# Substitutions in a nanobody against an Acinetobacter Lcl domain protein

The target is an Lcl C-terminal domain-containing protein from Acinetobacter: MKASYNALLITVMSTLLAHTTYAQTCNSQIKKVVPDTRYQIVEGSNGSEVKDIKTGLIWQRCSVGQMWANNQCYGTPQSYTWSEALQKTKALGNSYRLPNVKELQTLVEEACISPAINETIFPTTAINDYWSSSPKTSDNRYAWSVNFEEGTVNSDSIYYKTAKKFNVRAVRNSN

The starting nanobody, numbered sequentially along its chain: DVQLVESGGGLVQPGGSLRLSCAASESIFRNNAMAWYRQGPGEQRELVAVILSNGAAAYADSVKGRFTISRDNAKNMVYLLMSNLRPEDTAVYYCNRDDKTPWGQGTQVTVSS

Here is the predicted structure of the unmutated complex.
């Protein structure tokens, strides 16, 4: 009983440390690139879509696989192969699509990590790779992704577009 | 008592209706958002509908206007009323507290002519 309770206390402390490791870390000495003021809620979206006023692009605030309700993203971001990601974003309708790598990079908040994104605007973004629609120019079996742990661009994170599953955020052009 | 029990599935023709039920333990249900997920053959489990403890609900675009999620907080029950069913709604349906263990066995819905 004494050893079990001490082991349980260590487990509880480890659980508390795990909760703190999910917190975004930002460098206050670096000016934010994508502050809240860069985004406008899209009228009629019930808060689920934002327009980036610099690019004119409209983004879903939740990752694909989540559901917007009560100003939050419910559910777990889903992972897809590259071809599934293209299909799933198209299936959303309303001219939604998979962003190209340059569009996806516009979401990166360089002042922050874990995740490297504006978490107020894009809550519960996975700390993982997100697919872009951009194939690798030198080898079209691969496609570019952005990893939102630190906002890095990757092309060798998949050797085959049919083998790796990454997260997805949908984008559309403004009308 | 940590259980989720789904029921109400079956075979139905296109355009038909079914009502799924989920009995949840109080520890899973109380003060939690509850959701319905589905998993088709060879597919990943996908979120279909969510209902918050205050009764606010949201739906996947593929089911909006056809499915209604509801809850009975006194009975720890969650329901999914499915109408105008299509073959693509064929799946095992699960209820859950935000994609967390434990999962129930699910209930099979098959829509075929």
């Amino acid at each position: 009983m004494k050893a079990s309770y001490n082991a349980l206390l260590i487990t509880v402390m480890s659980t508390l440390l795990a909760h703190t490791t999910y917190a975004q870390t930002c460098n206050s000495q670096i000016k934010k690139v994508v502050p809240d003021t860069r985004y406008q809620i899209v009228e009629g979206s019930n808060g689920s879509e934002v327009k980036d006023i610099k690019t004119g692009l409209i983004w879903q605030r939740c990752s694909v696989g989540q559901m917007w309700a009560n100003n939050q993203c419910y559910g777990t971001p889903q992972s897809y192969t590259w071809s599934e990601a293209l299909q799933k974003t198209k299936a959303l309708g309303n001219s939604y699509r998979l962003p190209n790598v340059k569009e996806l990079q516009t979401l990166v908040e360089e002042a922050c990590i874990s995740p490297a994104i504006n978490e107020t605007i894009f809550p519960t973004t996975a700390i993982n790779d997100y697919w872009s629609s951009s194939p690798k120019t030198s080898d079209n079996r691969y496609a570019w992704s952005v990893n939102f742990e630190e906002g890095t661009v990757n092309s060798d994170s998949i050797y085959y577009k049919t083998a790796k599953k990454f997260n997805v955020r949908a984008v559309r052009n403004s009308n | 008592d940590v259980q989720l029990v789904e029921s109400g599935g079956g075979l139905v023709q296109p355009g038909g209706s079914l009502r799924l039920s989920c009995a949840a333990s109080e520890s899973i249900f109380r003060n939690n958002a509850m959701a319905w997920y589905r998993q088709g053959p060879g597919e990943q489990r996908e979120l279909v509908a969510v209902i918050l403890s205050n009764g606010a609900a949201a739906y996947a675009d593929s089911v909006k206007g056809r499915f209604t999620i509801s809850r009975d907080n006194a009975k720890n029950m969650v329901y999914l009323l499915m109408s105008n069913l299509r073959p693509e709604d064929t799946a095992v349906y699960y209820c859950n507290r935000d994609d967390k263990t434990p999962w129930g066995q699910g209930t099979q819905v098959t829509v075929s002519s």

All structures here come from models, and all binding effects are predicted from them rather than measured.

## Variant 1

The first substitution is Tyr59 to Val in the binder's CDR2. The starting design has no reliable placement, so the tyrosine's contacts are unknown. Valine is predicted to improve binding, making this the incumbent. It only grazes the target's Met67, so shedding the bulky ring may matter more than the new contact.

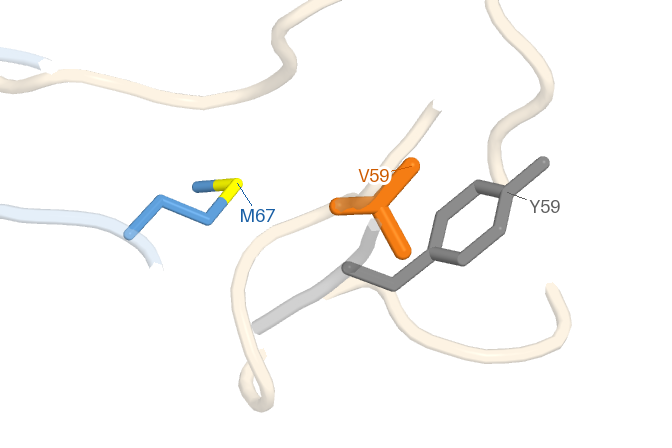
Tyr59 to Val beside Met67, with the old side chain gray, the new one orange and target residues blue. The close-ups each come from a single predicted structure, whose polar contacts are dashed; the text goes by what most predictions agree on, which may be fewer bonds.

## Variant 2

Asn54 to Leu in CDR2 comes with Lys100 to Ile in CDR3. The asparagine brushes the target's Asn70, while the lysine has no lasting contact. This pair is expected to be a weaker binder and is dropped. Its placement is uncertain, and neither polar-to-hydrophobic swap can be blamed individually.

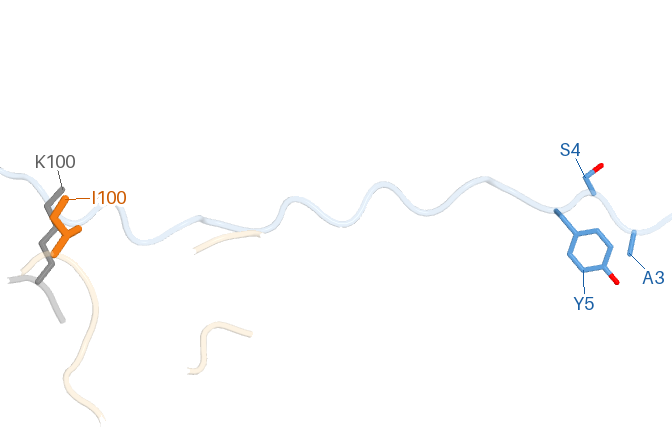
Lys100 to Ile, with target Ala3, Ser4 and Tyr5.

## Variant 3

Ala58 to Thr alters a CDR2 residue resting against the target's Met67. The substitution is predicted to impair binding, so alanine stays. The model no longer settles on a pose, perhaps because a branched, polar side chain fits poorly against methionine.

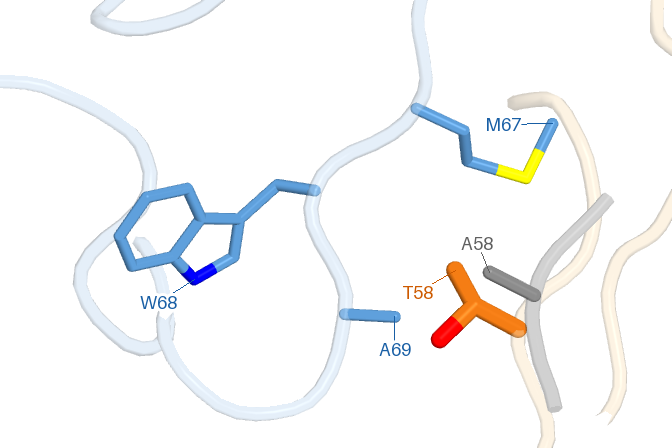
Ala58 to Thr, with target Met67, Trp68 and Ala69.

## Variant 4

Ala33 to Pro in CDR1 is paired with Ala56 to Ile in CDR2. Ala33 lies against the target's Tyr74, and Ala56 has no consistent partner. The result is a better predicted binder and the new incumbent. Pro33 keeps the tyrosine contact, while Ile56 reaches the target's Asn70. Added contact area, a stiffer CDR1 or both could be responsible.

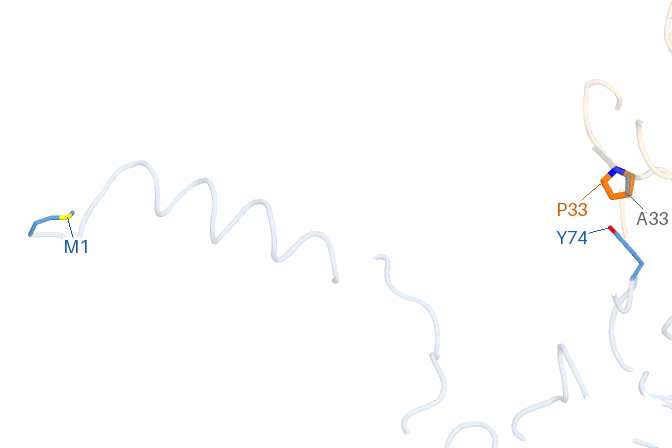
Ala33 to Pro, with target Met1 and Tyr74.

## Variant 5

Ala58 to Trp puts the largest side chain where the binder's methyl group meets the target's Met67. It is predicted to impair binding severely and is discarded. No dependable pose remains, which suggests there is no room for an indole.

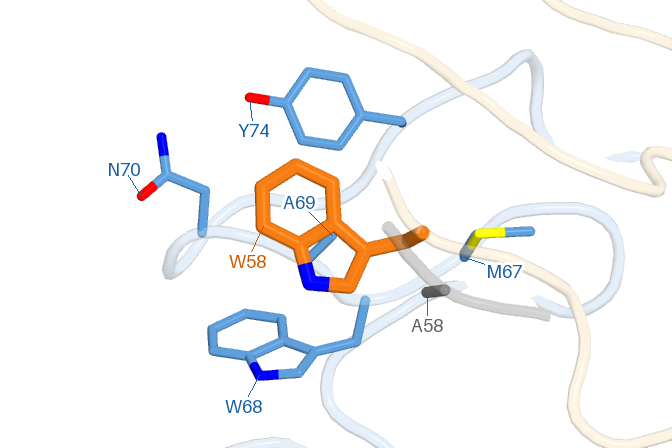
Ala58 to Trp, with target Met67, Trp68, Ala69, Asn70 and Tyr74.

## Variant 6

Two CDR2 valines change, Val50 to Pro and Val59 to Thr. The first sits against the target's Met67, and the second just skims it. A much weaker binder is expected, so both valines remain. The variant cannot be placed reliably. Proline may distort the backbone and threonine adds polarity near methionine, but their effects are not separated.

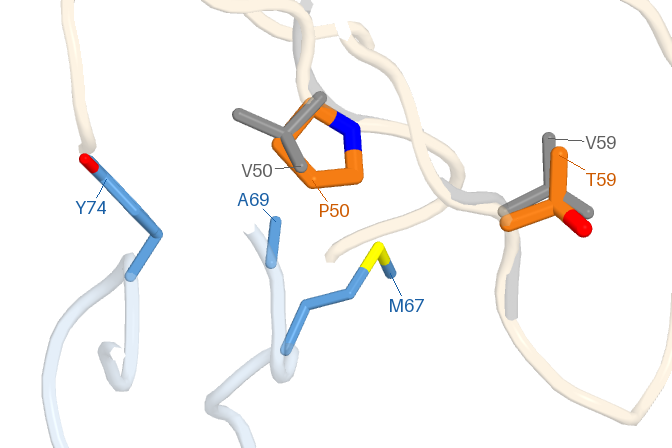
Val50 to Pro and Val59 to Thr laid onto the earlier pose, with target Met67, Ala69 and Tyr74.

## Variant 7

Ala58 to Lys brings a long, charged side chain to the binder's contact with target Met67. This is a far poorer predicted binder than the incumbent. Again the pose is unresolved, plausibly because lysine is too long and its charge is costly to bury.

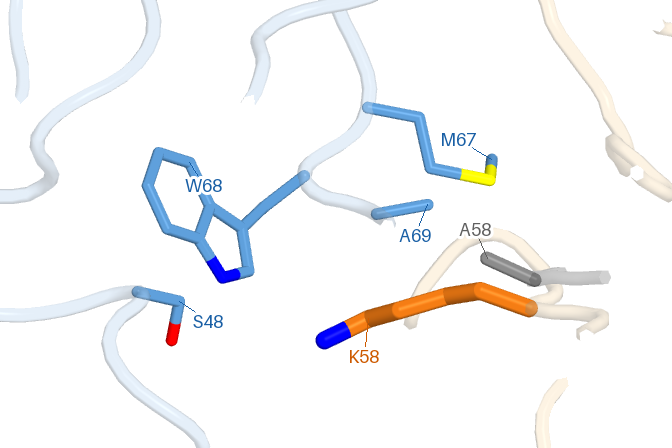
Ala58 to Lys, with target Ser48, Met67, Trp68 and Ala69.

## Variant 8

Pro33 to Tyr and Leu52 to Phe add aromatic rings to CDR1 and CDR2. Both old residues contact the target's Tyr74, and the leucine also meets its Asn70. Together they are predicted to impair binding sharply, and the incumbent stands. No trustworthy placement emerges. Two larger neighbors might crowd Tyr74, though this variant cannot convict either one.

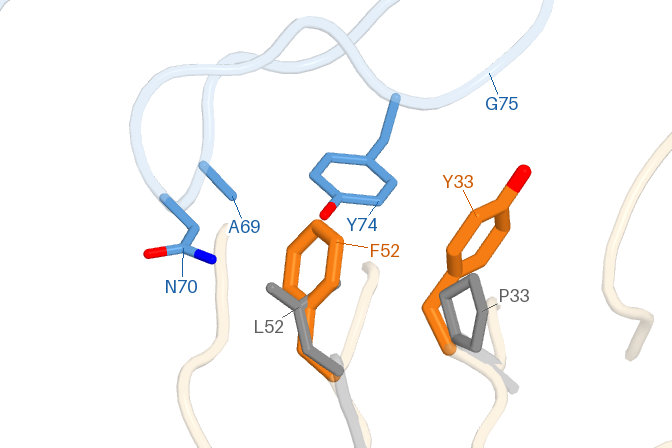
Pro33 to Tyr and Leu52 to Phe laid onto the earlier pose, with target Ala69, Asn70, Tyr74 and Gly75.

## Variant 9

Ala58 to Ile enlarges the binder residue facing target Met67 while keeping it nonpolar. The variant is expected to be a much weaker binder and is rejected, its pose undefined. Polar, aromatic, charged and aliphatic replacements all fare worse here, so size is the likeliest common cause.

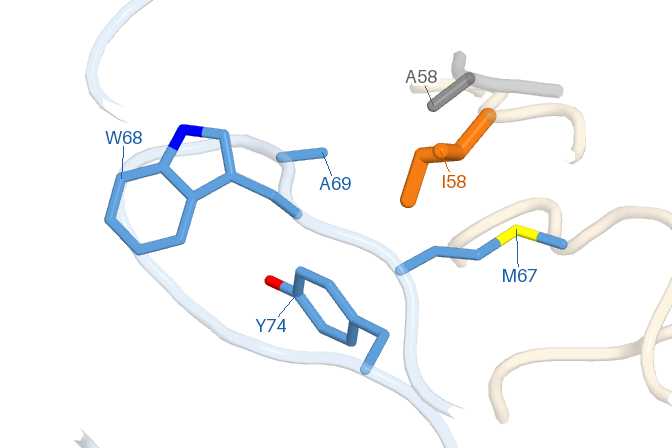
Ala58 to Ile, with target Met67, Trp68, Ala69 and Tyr74.

## Variant 10

Asp98 to Ser shortens a CDR3 residue that hydrogen-bonds to the backbone of the target's Gly75. Serine gives a poorer predicted binder, so aspartate is retained. Only a faint contact with Gly75 survives, probably because serine lacks the reach and accepting strength of a carboxylate.

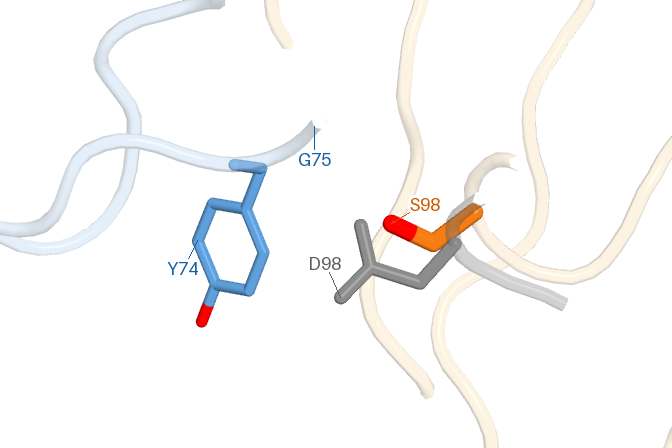
Asp98 to Ser, with target Tyr74 and Gly75.

## Variant 11

Pro33 to Met joins Asp98 to Thr, changing the binder's contact with target Tyr74 and its hydrogen bond to target Gly75. The combination is predicted to impair binding greatly and is set aside. Met33 still meets Tyr74, but Thr98 holds no contact, and the binder's Asp99 loses a hydrogen bond to target Thr76. CDR3 appears to loosen, although methionine may share the blame.

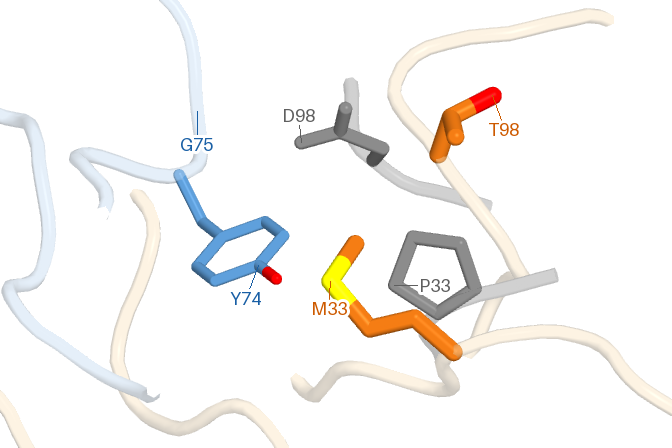
Pro33 to Met and Asp98 to Thr, with target Tyr74 and Gly75.

## Variant 12

Leu52 to Phe now comes alone, at the CDR2 position touching the target's Asn70 and Tyr74. It is expected to be a stronger binder and becomes the incumbent.

The ring keeps both contacts and adds the target's Ala69 and Gln72, likely because its broad face covers more surface. The binder's Leu47 now meets Tyr74, and its Asp98 makes two hydrogen bonds to that tyrosine, one involving backbone, while its Val50 leaves target Met67. The loss in variant 8 therefore seems due to Tyr33, by itself or through crowding with Phe52.

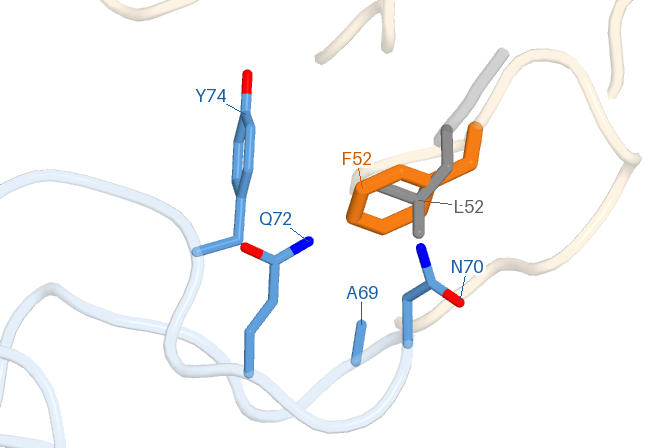
Leu52 to Phe, with target Ala69, Asn70, Gln72 and Tyr74.

## Variant 13

Arg30 to Ser and Asn31 to Gly trim two CDR1 residues, neither in steady contact with the target. The pair is a far poorer predicted binder and is not kept. The new residues also lack contacts, yet binder Glu46 loses its salt bridge to target Lys88, and binder Phe52 slips off target Gln72. The effect looks indirect, perhaps through loop shape.

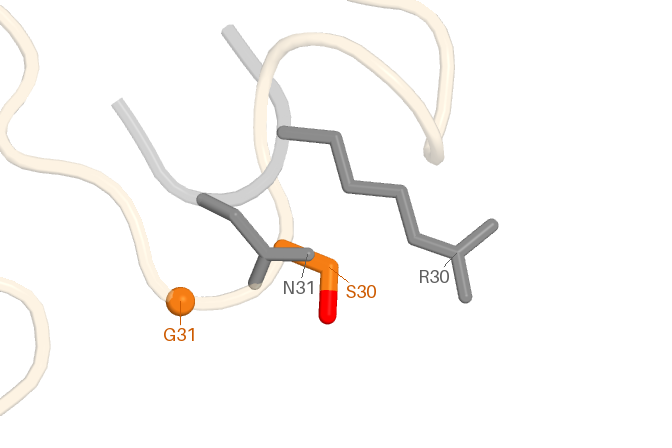
Arg30 to Ser and Asn31 to Gly, with no target residue close enough to draw.

## Variant 14

Asn31 to Gly is made alone, at a CDR1 position with no regular target partner. Predicted binding is essentially unchanged, and the incumbent stays. Glycine touches nothing consistently, and the bridge from binder Glu46 to target Lys88 again disappears, so that bridge seems dispensable. The previous loss probably depends on replacing Arg30, though contacts do not show why.

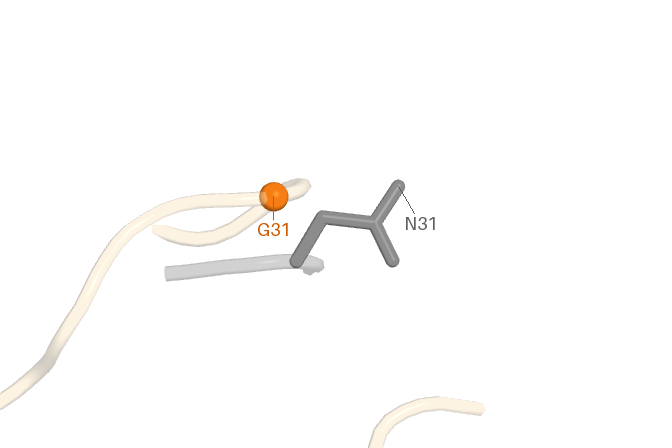
Asn31 to Gly, with no target residue close enough to draw.

## Variant 15

Asp98 to Ser and Asp99 to Ile remove two CDR3 carboxylates. Asp98 hydrogen-bonds twice to the target's Tyr74, while Asp99 lightly contacts its Thr76. This variant is expected to be a far weaker binder, so both aspartates stay. Its placement becomes uncertain. Ser98 was already unfavorable alone, and isoleucine may add to the cost near a polar target loop.

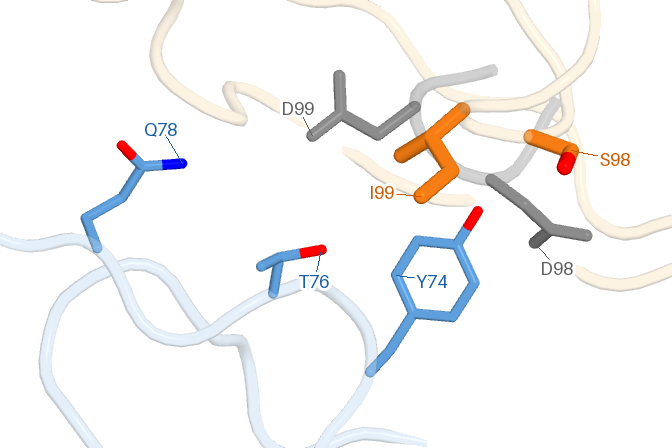
Asp98 to Ser and Asp99 to Ile laid onto the earlier pose, with target Tyr74, Thr76 and Gln78.

## Variant 16

Val59 to Phe accompanies Asp99 to Ser, replacing binder residues that only graze the target's Met67 and Thr76, respectively. The pair is predicted to impair binding substantially and is dropped. The nanobody adopts a different pose, with Phe59 brushing target Tyr74 and Ser99 unengaged. A ring at 59 may be unwelcome, as variant 1 suggests, but serine could also contribute.

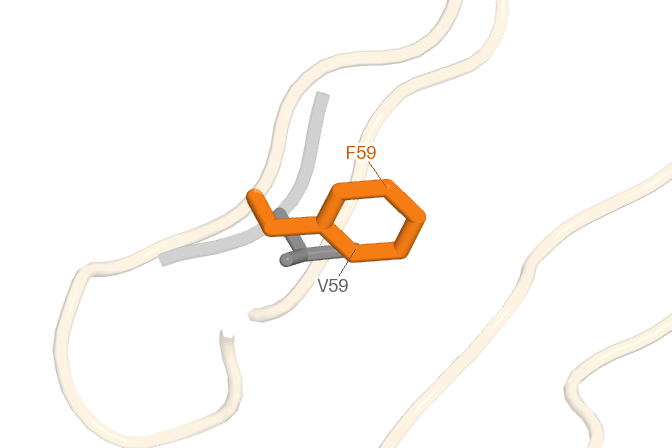
Val59 to Phe, with the old binder laid onto the new pose and no target residue close enough to draw.

## Variant 17

Asn54 to Ser shortens a CDR2 residue in slight contact with the target's Asn70. The result is a poorer predicted binder, leaving the incumbent in place. Serine loses that contact. The binder's Arg97 gains a backbone hydrogen bond to target Tyr74, but both of Asp98's bonds to it vanish, along with the Glu46 salt bridge. The asparagine may help set the binding angle.

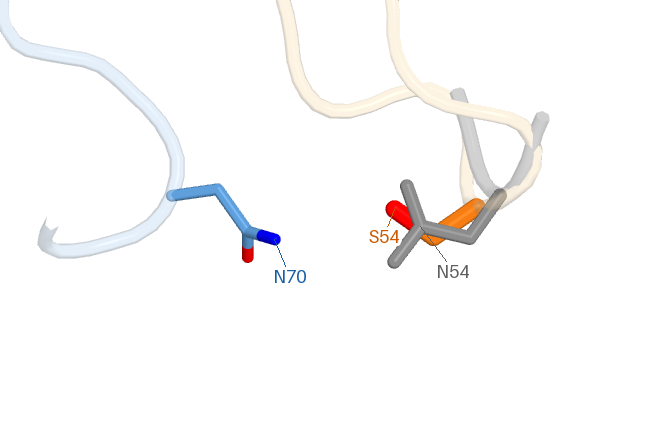
Asn54 to Ser, with target Asn70.

## What the predictions favor

The best design is variant 12, which carries Ala33 to Pro, Leu52 to Phe, Ala56 to Ile and Tyr59 to Val: DVQLVESGGGLVQPGGSLRLSCAASESIFRNNPMAWYRQGPGEQRELVAVIFSNGIAAVADSVKGRFTISRDNAKNMVYLLMSNLRPEDTAVYYCNRDDKTPWGQGTQVTVSS

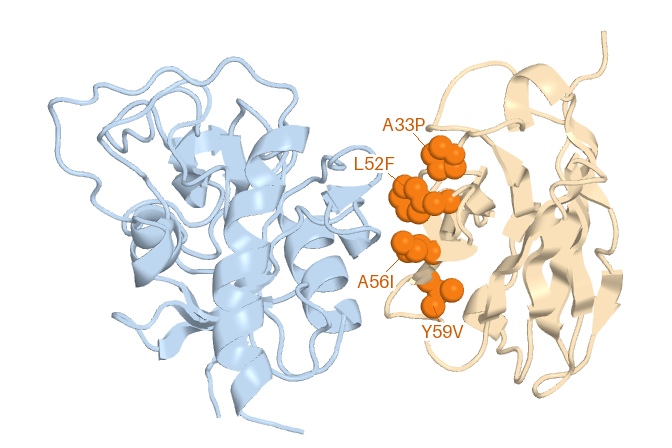
The final complex, with the target pale blue, the binder pale orange and side chains that differ from the start as orange spheres.

This design is expected to be a much stronger binder than the start, although its modelled interface is only moderately certain.

The target's Tyr74, on a strand, is the center of the site. The predictions favor surrounding it with the binder's nonpolar Pro33, Ala35, Leu47, Val50 and Phe52, with Asp98 supplying hydrogen bonds. An aromatic ring at binder position 52 spreads across the target's Ala69, Asn70 and Gln72, and Ile56 also covers Asn70. Beside target Met67, which binder Leu47 also touches, the preference is for tiny Ala58 and compact Val59.

In the binder's framework, Gln44 hydrogen-bonds to the backbone of target Ser79, and Glu46 pairs with target Lys88 on a helix, though that bridge appears optional.

The predictions argue against enlarging binder position 58, putting aromatic rings at both 33 and 52, or shortening Asp98 or Asn54. Arg30 also seems worth keeping, despite having no steady contact with the target.